Nanobody design against an LLM class flavin-dependent oxidoreductase

The target was an LLM class flavin-dependent oxidoreductase from Actinomycetes, possibly a single domain of the protein. Its binding site was a largely helical surface with adjoining loops and strands, where charged side chains lay beside small hydrophobic ones.

Target sequence: MKDVVTVPGSAQRPRLPITVGGQSPTLVRVAAELADAWNTHGPPGASDTEVLVITAEQNERLDRLAEAAGRDPASVRRSYTVFGPWDPRTGRHTYEEIFERFLAAGVSEFVLDWPGEAHLEEFERVAREVIPPPRTG

Starting binder, a nanobody of 117 residues: QVQLQESGGGLVQPGGSLRLSCAASGFSFSGYRFRWYRQAPGEEREFVAFISAYDIAMNYADSVKGRFTISRDNGKNTLYLQMNSLKPEDTAVYFCVARKNYPRSSWGQGTQVTVSS

Structures and binding effects were all predicted computationally, with no experimental measurements. Numbering ran sequentially along each chain rather than by an antibody scheme.

In the starting model, binder R33 and R35 in CDR1 and R99 in CDR3 formed salt bridges with an acidic stretch comprising target E60, D63 and E67. CDR2 lay against target L52, V53, E60 and A104, and framework residue F47 rested on target R64.

Round 1 combined G31L in CDR1, Y54L in CDR2, and N101G and Y102N in CDR3. Binder Y54 had rested on target A104 and Y102 on target A74, while G31 and N101 had no stable contacts. The variant was predicted to bind more tightly than the starting design and became the running best. L54 stayed on target A104, the other new residues made no consistent contacts, and binder N59 gained a hydrogen bond to target E60. Neither tyrosine appeared essential, although no single edit could be credited.

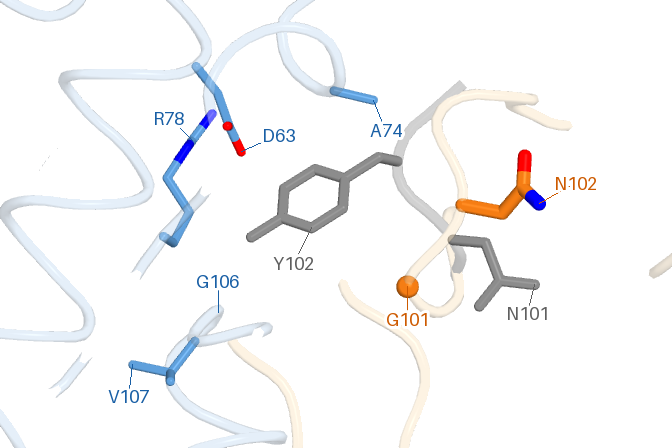
Y102N and N101G near target D63, A74 and R78, with old side chains in gray, new ones in orange and target residues in blue. Dashes in these pictures mark polar contacts in a single prediction; the description keeps to bonds found in a majority of the models.

Round 2 introduced A53G and A57V in CDR2 and K100Y in CDR3. In the running best, A53 touched target A104, A57 touched target A56, and K100 had no regular partner. These edits were expected to enhance affinity, and all were carried forward. G53 formed a backbone-to-backbone hydrogen bond with target A104, V57 covered target A56 and E57, and Y100 remained free. Binder Y37 gained a hydrogen bond to target E67 as R35 lost its salt bridge there, and R33 reached target G106. Glycine plausibly let the backbones approach while valine filled more space, but their effects were not separated.

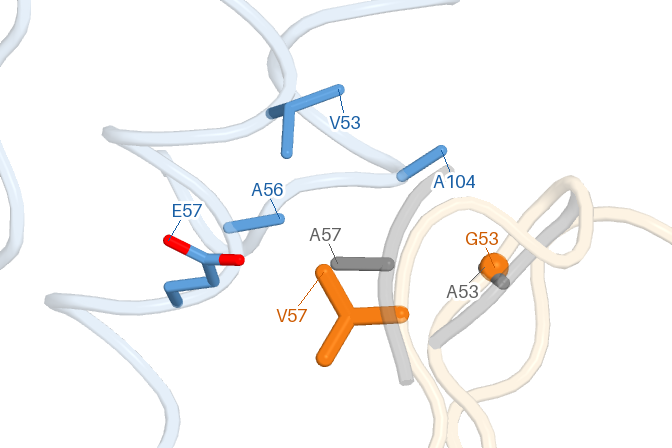
A57V and A53G with target V53, A56, E57 and A104.

Round 3 tested S28D and L31I in CDR1, G53S in CDR2 and N102Y in CDR3. S28 had no lasting contact, L31 lay against target E100, G53 held its backbone bond, and N102 grazed target A74, V76 and S108. Predicted binding was much weaker than for the running best, and the edits were dropped. No reliable bound arrangement emerged. Serine may have crowded the backbone contact with target A104, though any of the edits could have contributed.

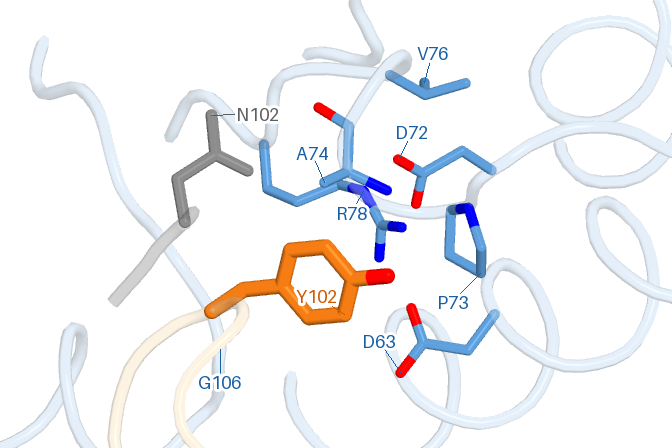
N102Y beside target P73, A74, V76 and R78.

Round 4 made L31A, F50N, G53N and N102Q. Binder F50 in CDR2 had rested on target E60, while L31, G53 and N102 had the contacts just described. The combination was expected to reduce affinity sharply and was not kept. The complex could not be modelled with confidence. A side chain at binder position 53 was again a possible cause, as was shortening the leucine that met target E100.

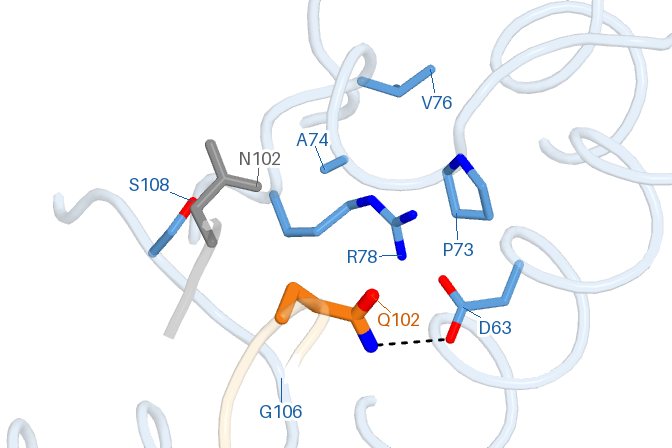
N102Q beside target A74, V76, R78 and S108.

In round 5, F27L and Y32F in CDR1 accompanied G53A and G101D. Neither aromatic residue had engaged the target consistently, whereas G53 bonded to target A104 and G101 brushed target L103. This variant was predicted to bind far more weakly, leaving the running best in place. Its position on the target was uncertain. Earlier designs had formed a modelled interface with A53, so restoring alanine seemed an incomplete explanation; a change in CDR1 shape or the new CDR3 charge may also have mattered.

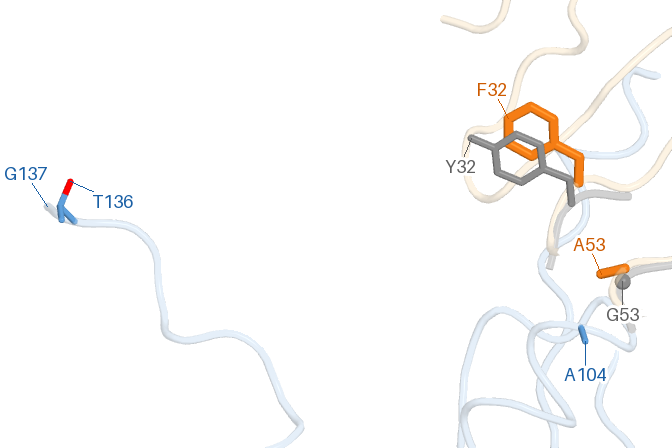
G53A and Y32F with target A104, T136 and G137.

Round 6 made the single edit L54G, removing a CDR2 side chain that lay against target R101 and A104. The edit was expected to reduce affinity, so leucine stayed. Glycine kept only a marginal contact with target A104. Leucine probably supplied useful nonpolar packing against that alanine and the aliphatic part of the arginine.

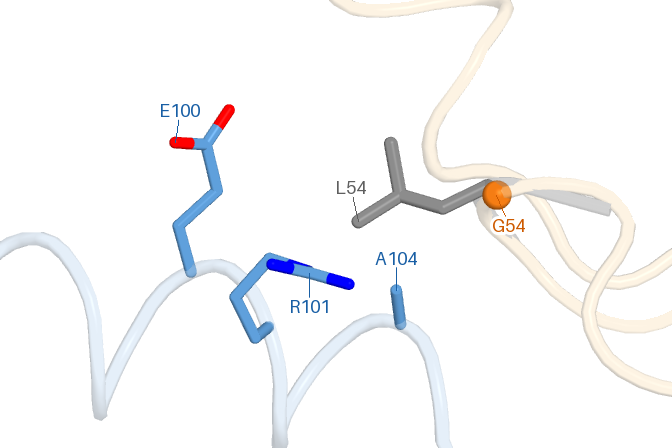
L54G with target E100, R101 and A104.

Round 7 tested Y100R in CDR3, where the tyrosine had no persistent target contact. The variant was predicted to bind more weakly than the running best and was set aside. Arginine found no stable partner either, so the contacts did not explain the result.

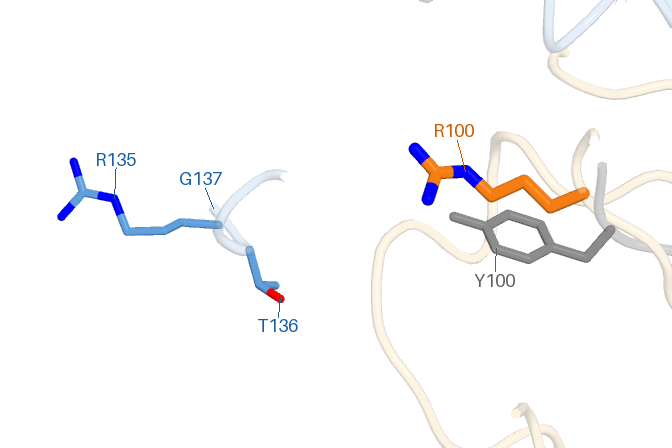
Y100R near target R135, T136 and G137.

Round 8 combined R33N, R35K, F50S and N59E on the side facing the acidic helix. R33 had paired with target D63, and R35 with target E60 and D63. Binder F50 lay on target E60, to which binder N59 was hydrogen-bonded. A large reduction in affinity was expected, and the set was discarded. No dependable complex was obtained. Removing a positive charge while adding a negative one near target E60 probably worsened the electrostatic match.

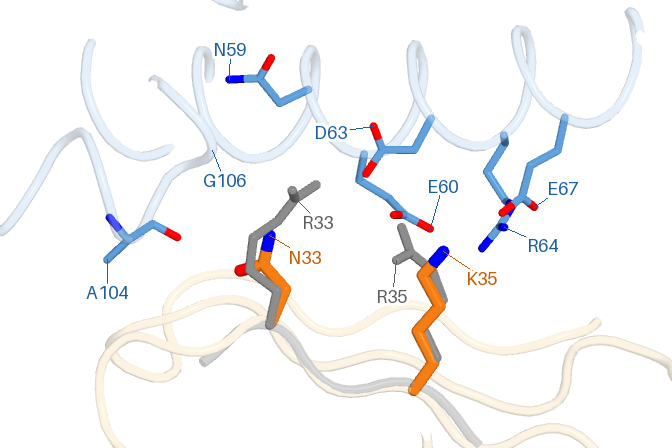
R33N and R35K, with the variant laid onto the earlier design's pose, near target E60, D63, R64 and E67.

Round 9 introduced G53D alone, at the glycine whose backbone bonded to target A104. The variant was predicted to bind much more weakly, and glycine was retained. The binder could no longer be placed confidently. This isolated position 53 as sensitive, most likely because the close backbone approach left little room for a larger, charged residue.

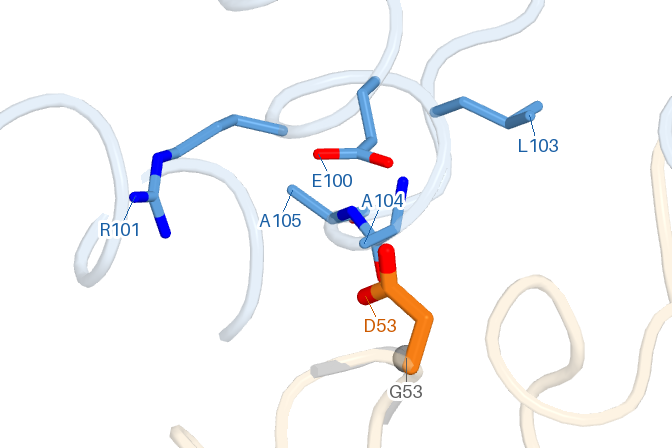
G53D, with the variant laid onto the earlier design's pose, beside target L103, A104 and A105.

Round 10 tested R33Q. This CDR1 arginine had formed a salt bridge with target D63 and touched target G106, while lying near the positive charge of target R78. The edit was expected to enhance affinity and entered the running best. Q33 only skimmed target D63, A105 and G106, and binder Y37 gained packing against target E67. Relief of repulsion from target R78 may have outweighed the lost salt bridge.

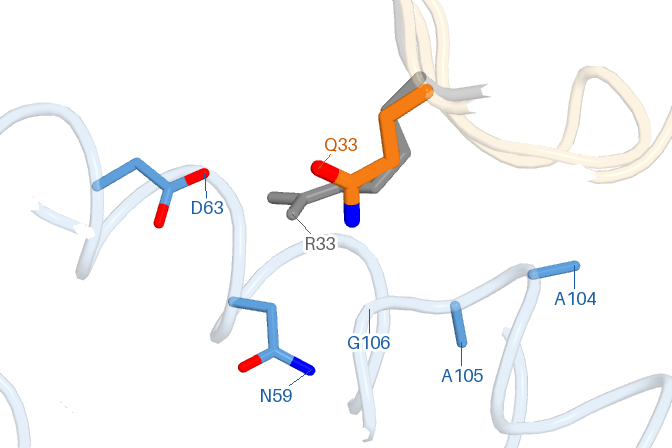
R33Q with target D63, A105 and G106.

Round 11 examined F50N by itself, replacing the ring that rested on target E60. Predicted affinity was essentially unchanged, and the running best kept F50. Asparagine still contacted target E60, binder N59 moved its hydrogen bond from target E60 to E57, and Y37 gained one to target R64. The ring therefore seemed dispensable, suggesting that F50N alone had not caused the loss in round 4.

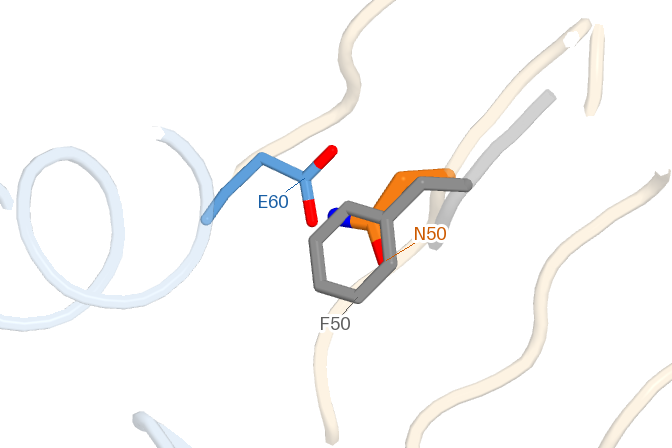
F50N against target E60.

Round 12 made F50R at the same contact with target E60. Arginine was expected to reduce affinity greatly and was not adopted. No trustworthy binding geometry remained from which to read a cause. Despite the acidic surface nearby, a long cationic side chain may have fitted poorly close to binder R35 and target R64.

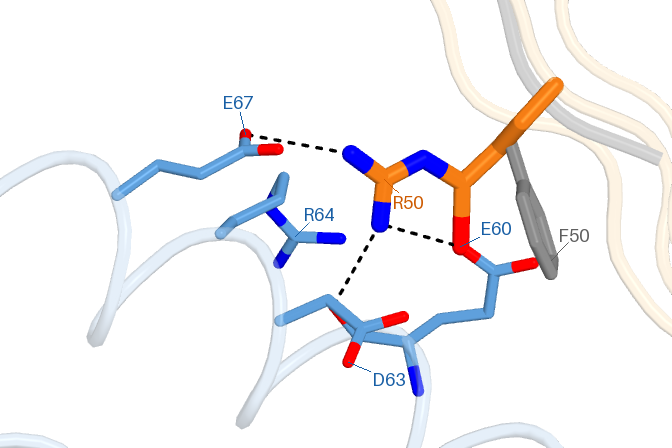
F50R with target E60, D63, R64 and E67.

Round 13 joined S52D and L54F in CDR2 with P103L and R104D in CDR3. S52 had lightly touched target A104, L54 lay on target R101 and A104, and neither CDR3 residue had a steady partner. The variant was predicted to bind far more weakly than the running best and was rejected. D52 grazed target A56 and A104, F54 additionally reached target L52, D104 paired with target R135, and binder L103 stayed unengaged. However, binder I56 lost its packing on target L52, A56 and A104. The CDR2 edits may have displaced it from this hydrophobic patch, at a cost the new contacts did not repay.

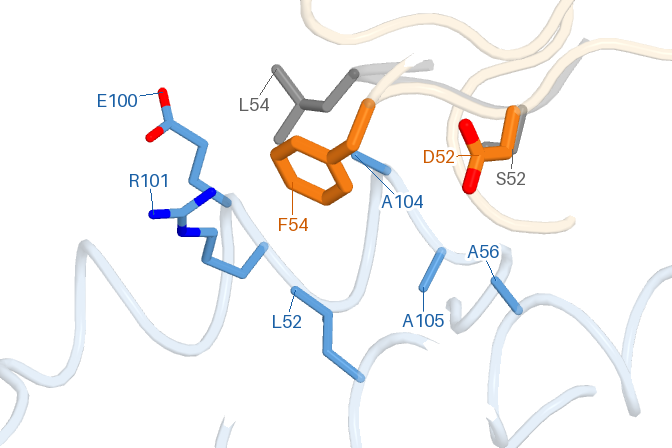
L54F and S52D with target L52, A56, R101 and A104.

Round 14 took P103L alone, replacing a proline with no stable target contact. This design was predicted to bind more tightly and became the running best. The leucine settled against target P134, a plausible nonpolar partner. Binder R35 gained packing on target D63 and no longer lay close to target R64, and R99 met target P73, although Y37 lost its packing on target E67. The result pointed to the other edits as the likely source of the loss in round 13.

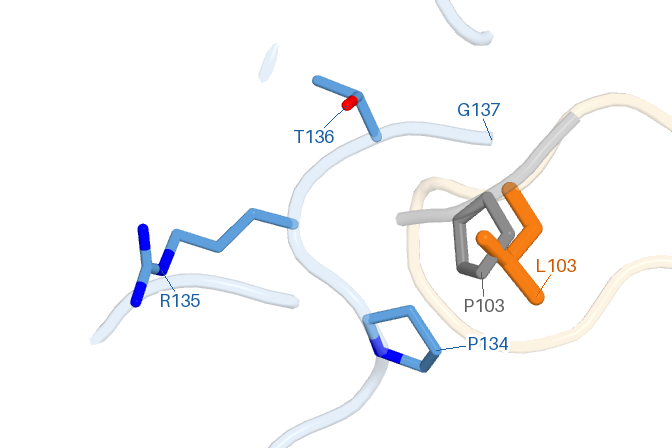
P103L beside target P134, R135 and T136.

Round 15 combined L54I, R99F and Y100F. L54 had contacted target R101 and A104, R99 paired with target D63 and touched target P73, and Y100 now rested on target L103. The edits were expected to reduce affinity substantially and were not retained. F99 had no consistent contact, while F100 touched target L103 and P133. I54 lay on target L52, V53, A56 and A104, and binder I56 again lost much of that patch. Either this displacement or the missing R99 salt bridge could have accounted for the outcome, despite a new bridge from R35 to target E60.

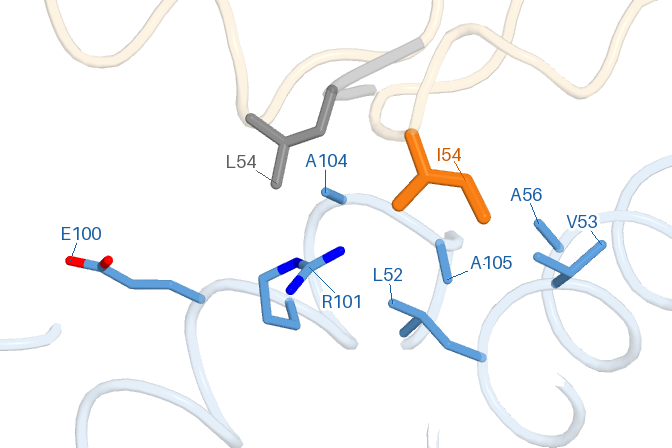
L54I with target L52, V53, A56, R101 and A104.

Round 16 made N59D, Y100F, G101Y and N102Q. Binder N59 had hydrogen-bonded to target E60, Y100 lay on target L103, and G101 brushed target L103, S108 and P133. N102 bonded to the backbone of target A74 and touched target S108. The variant was predicted to bind more weakly, so the running best stood. F100 moved to target P134, Y101 covered target L103, S108 and P134, and Q102 added a bond to the backbone of target V76. However, D59 placed a negative charge beside target E60, and R99 left target P73. The repulsion may have outweighed the added contacts, though it was not tested alone.

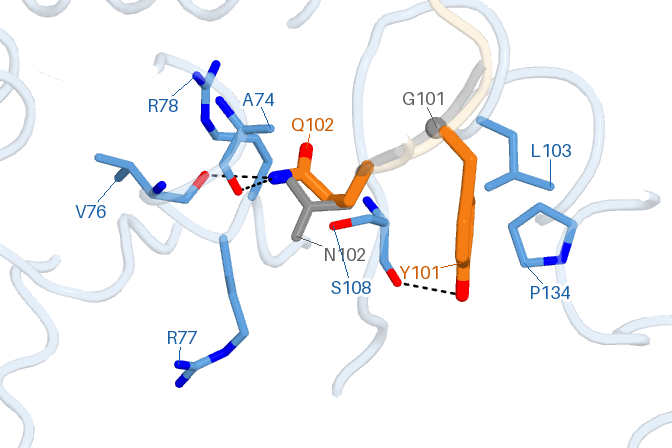
N102Q and G101Y with target A74, V76, L103, S108 and P134.

The best design overall came from round 14 and carried G31L, R33Q, A53G, Y54L, A57V, K100Y, N101G, Y102N and P103L. It had a confidently modelled interface and was predicted to bind far more tightly than the starting nanobody.

Final sequence: QVQLQESGGGLVQPGGSLRLSCAASGFSFSLYQFRWYRQAPGEEREFVAFISGLDIVMNYADSVKGRFTISRDNGKNTLYLQMNSLKPEDTAVYFCVARYGNLRSSWGQGTQVTVSS

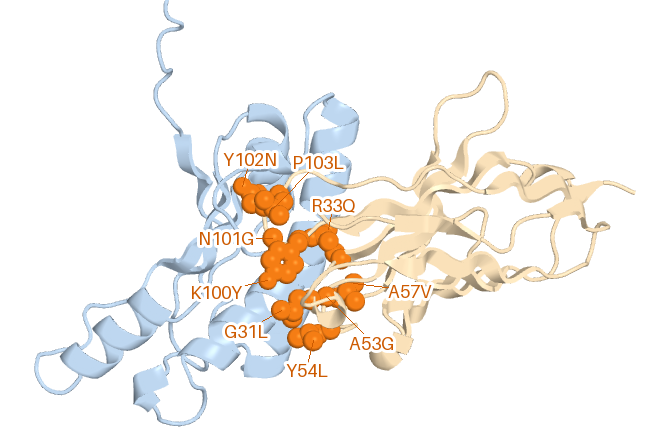
The whole final complex, with the target in pale blue, the binder in pale orange and side chains that differ from the start as orange spheres.

Overall, the predictions favored a closely fitted CDR2, with glycine at 53 for the backbone bond to target A104, leucine at 54, and I56 and V57 over the patch around target A56. Along the acidic helix, the preferred design paired binder R35 and R99 with target D63 and used the neutral donors N59 and Y37 for target E60 and E67. Glutamine was favored over arginine at binder position 33, while position 50 accepted phenylalanine or asparagine. In CDR3, leucine at 103 suited target P134, and tyrosine was preferred to arginine at 100. Single edits argued against aspartate at 53, glycine at 54 and arginine at 50. Less directly, combined edits argued against other side chains at 53, an acid at 59, loss of R99 and changes that displaced I56.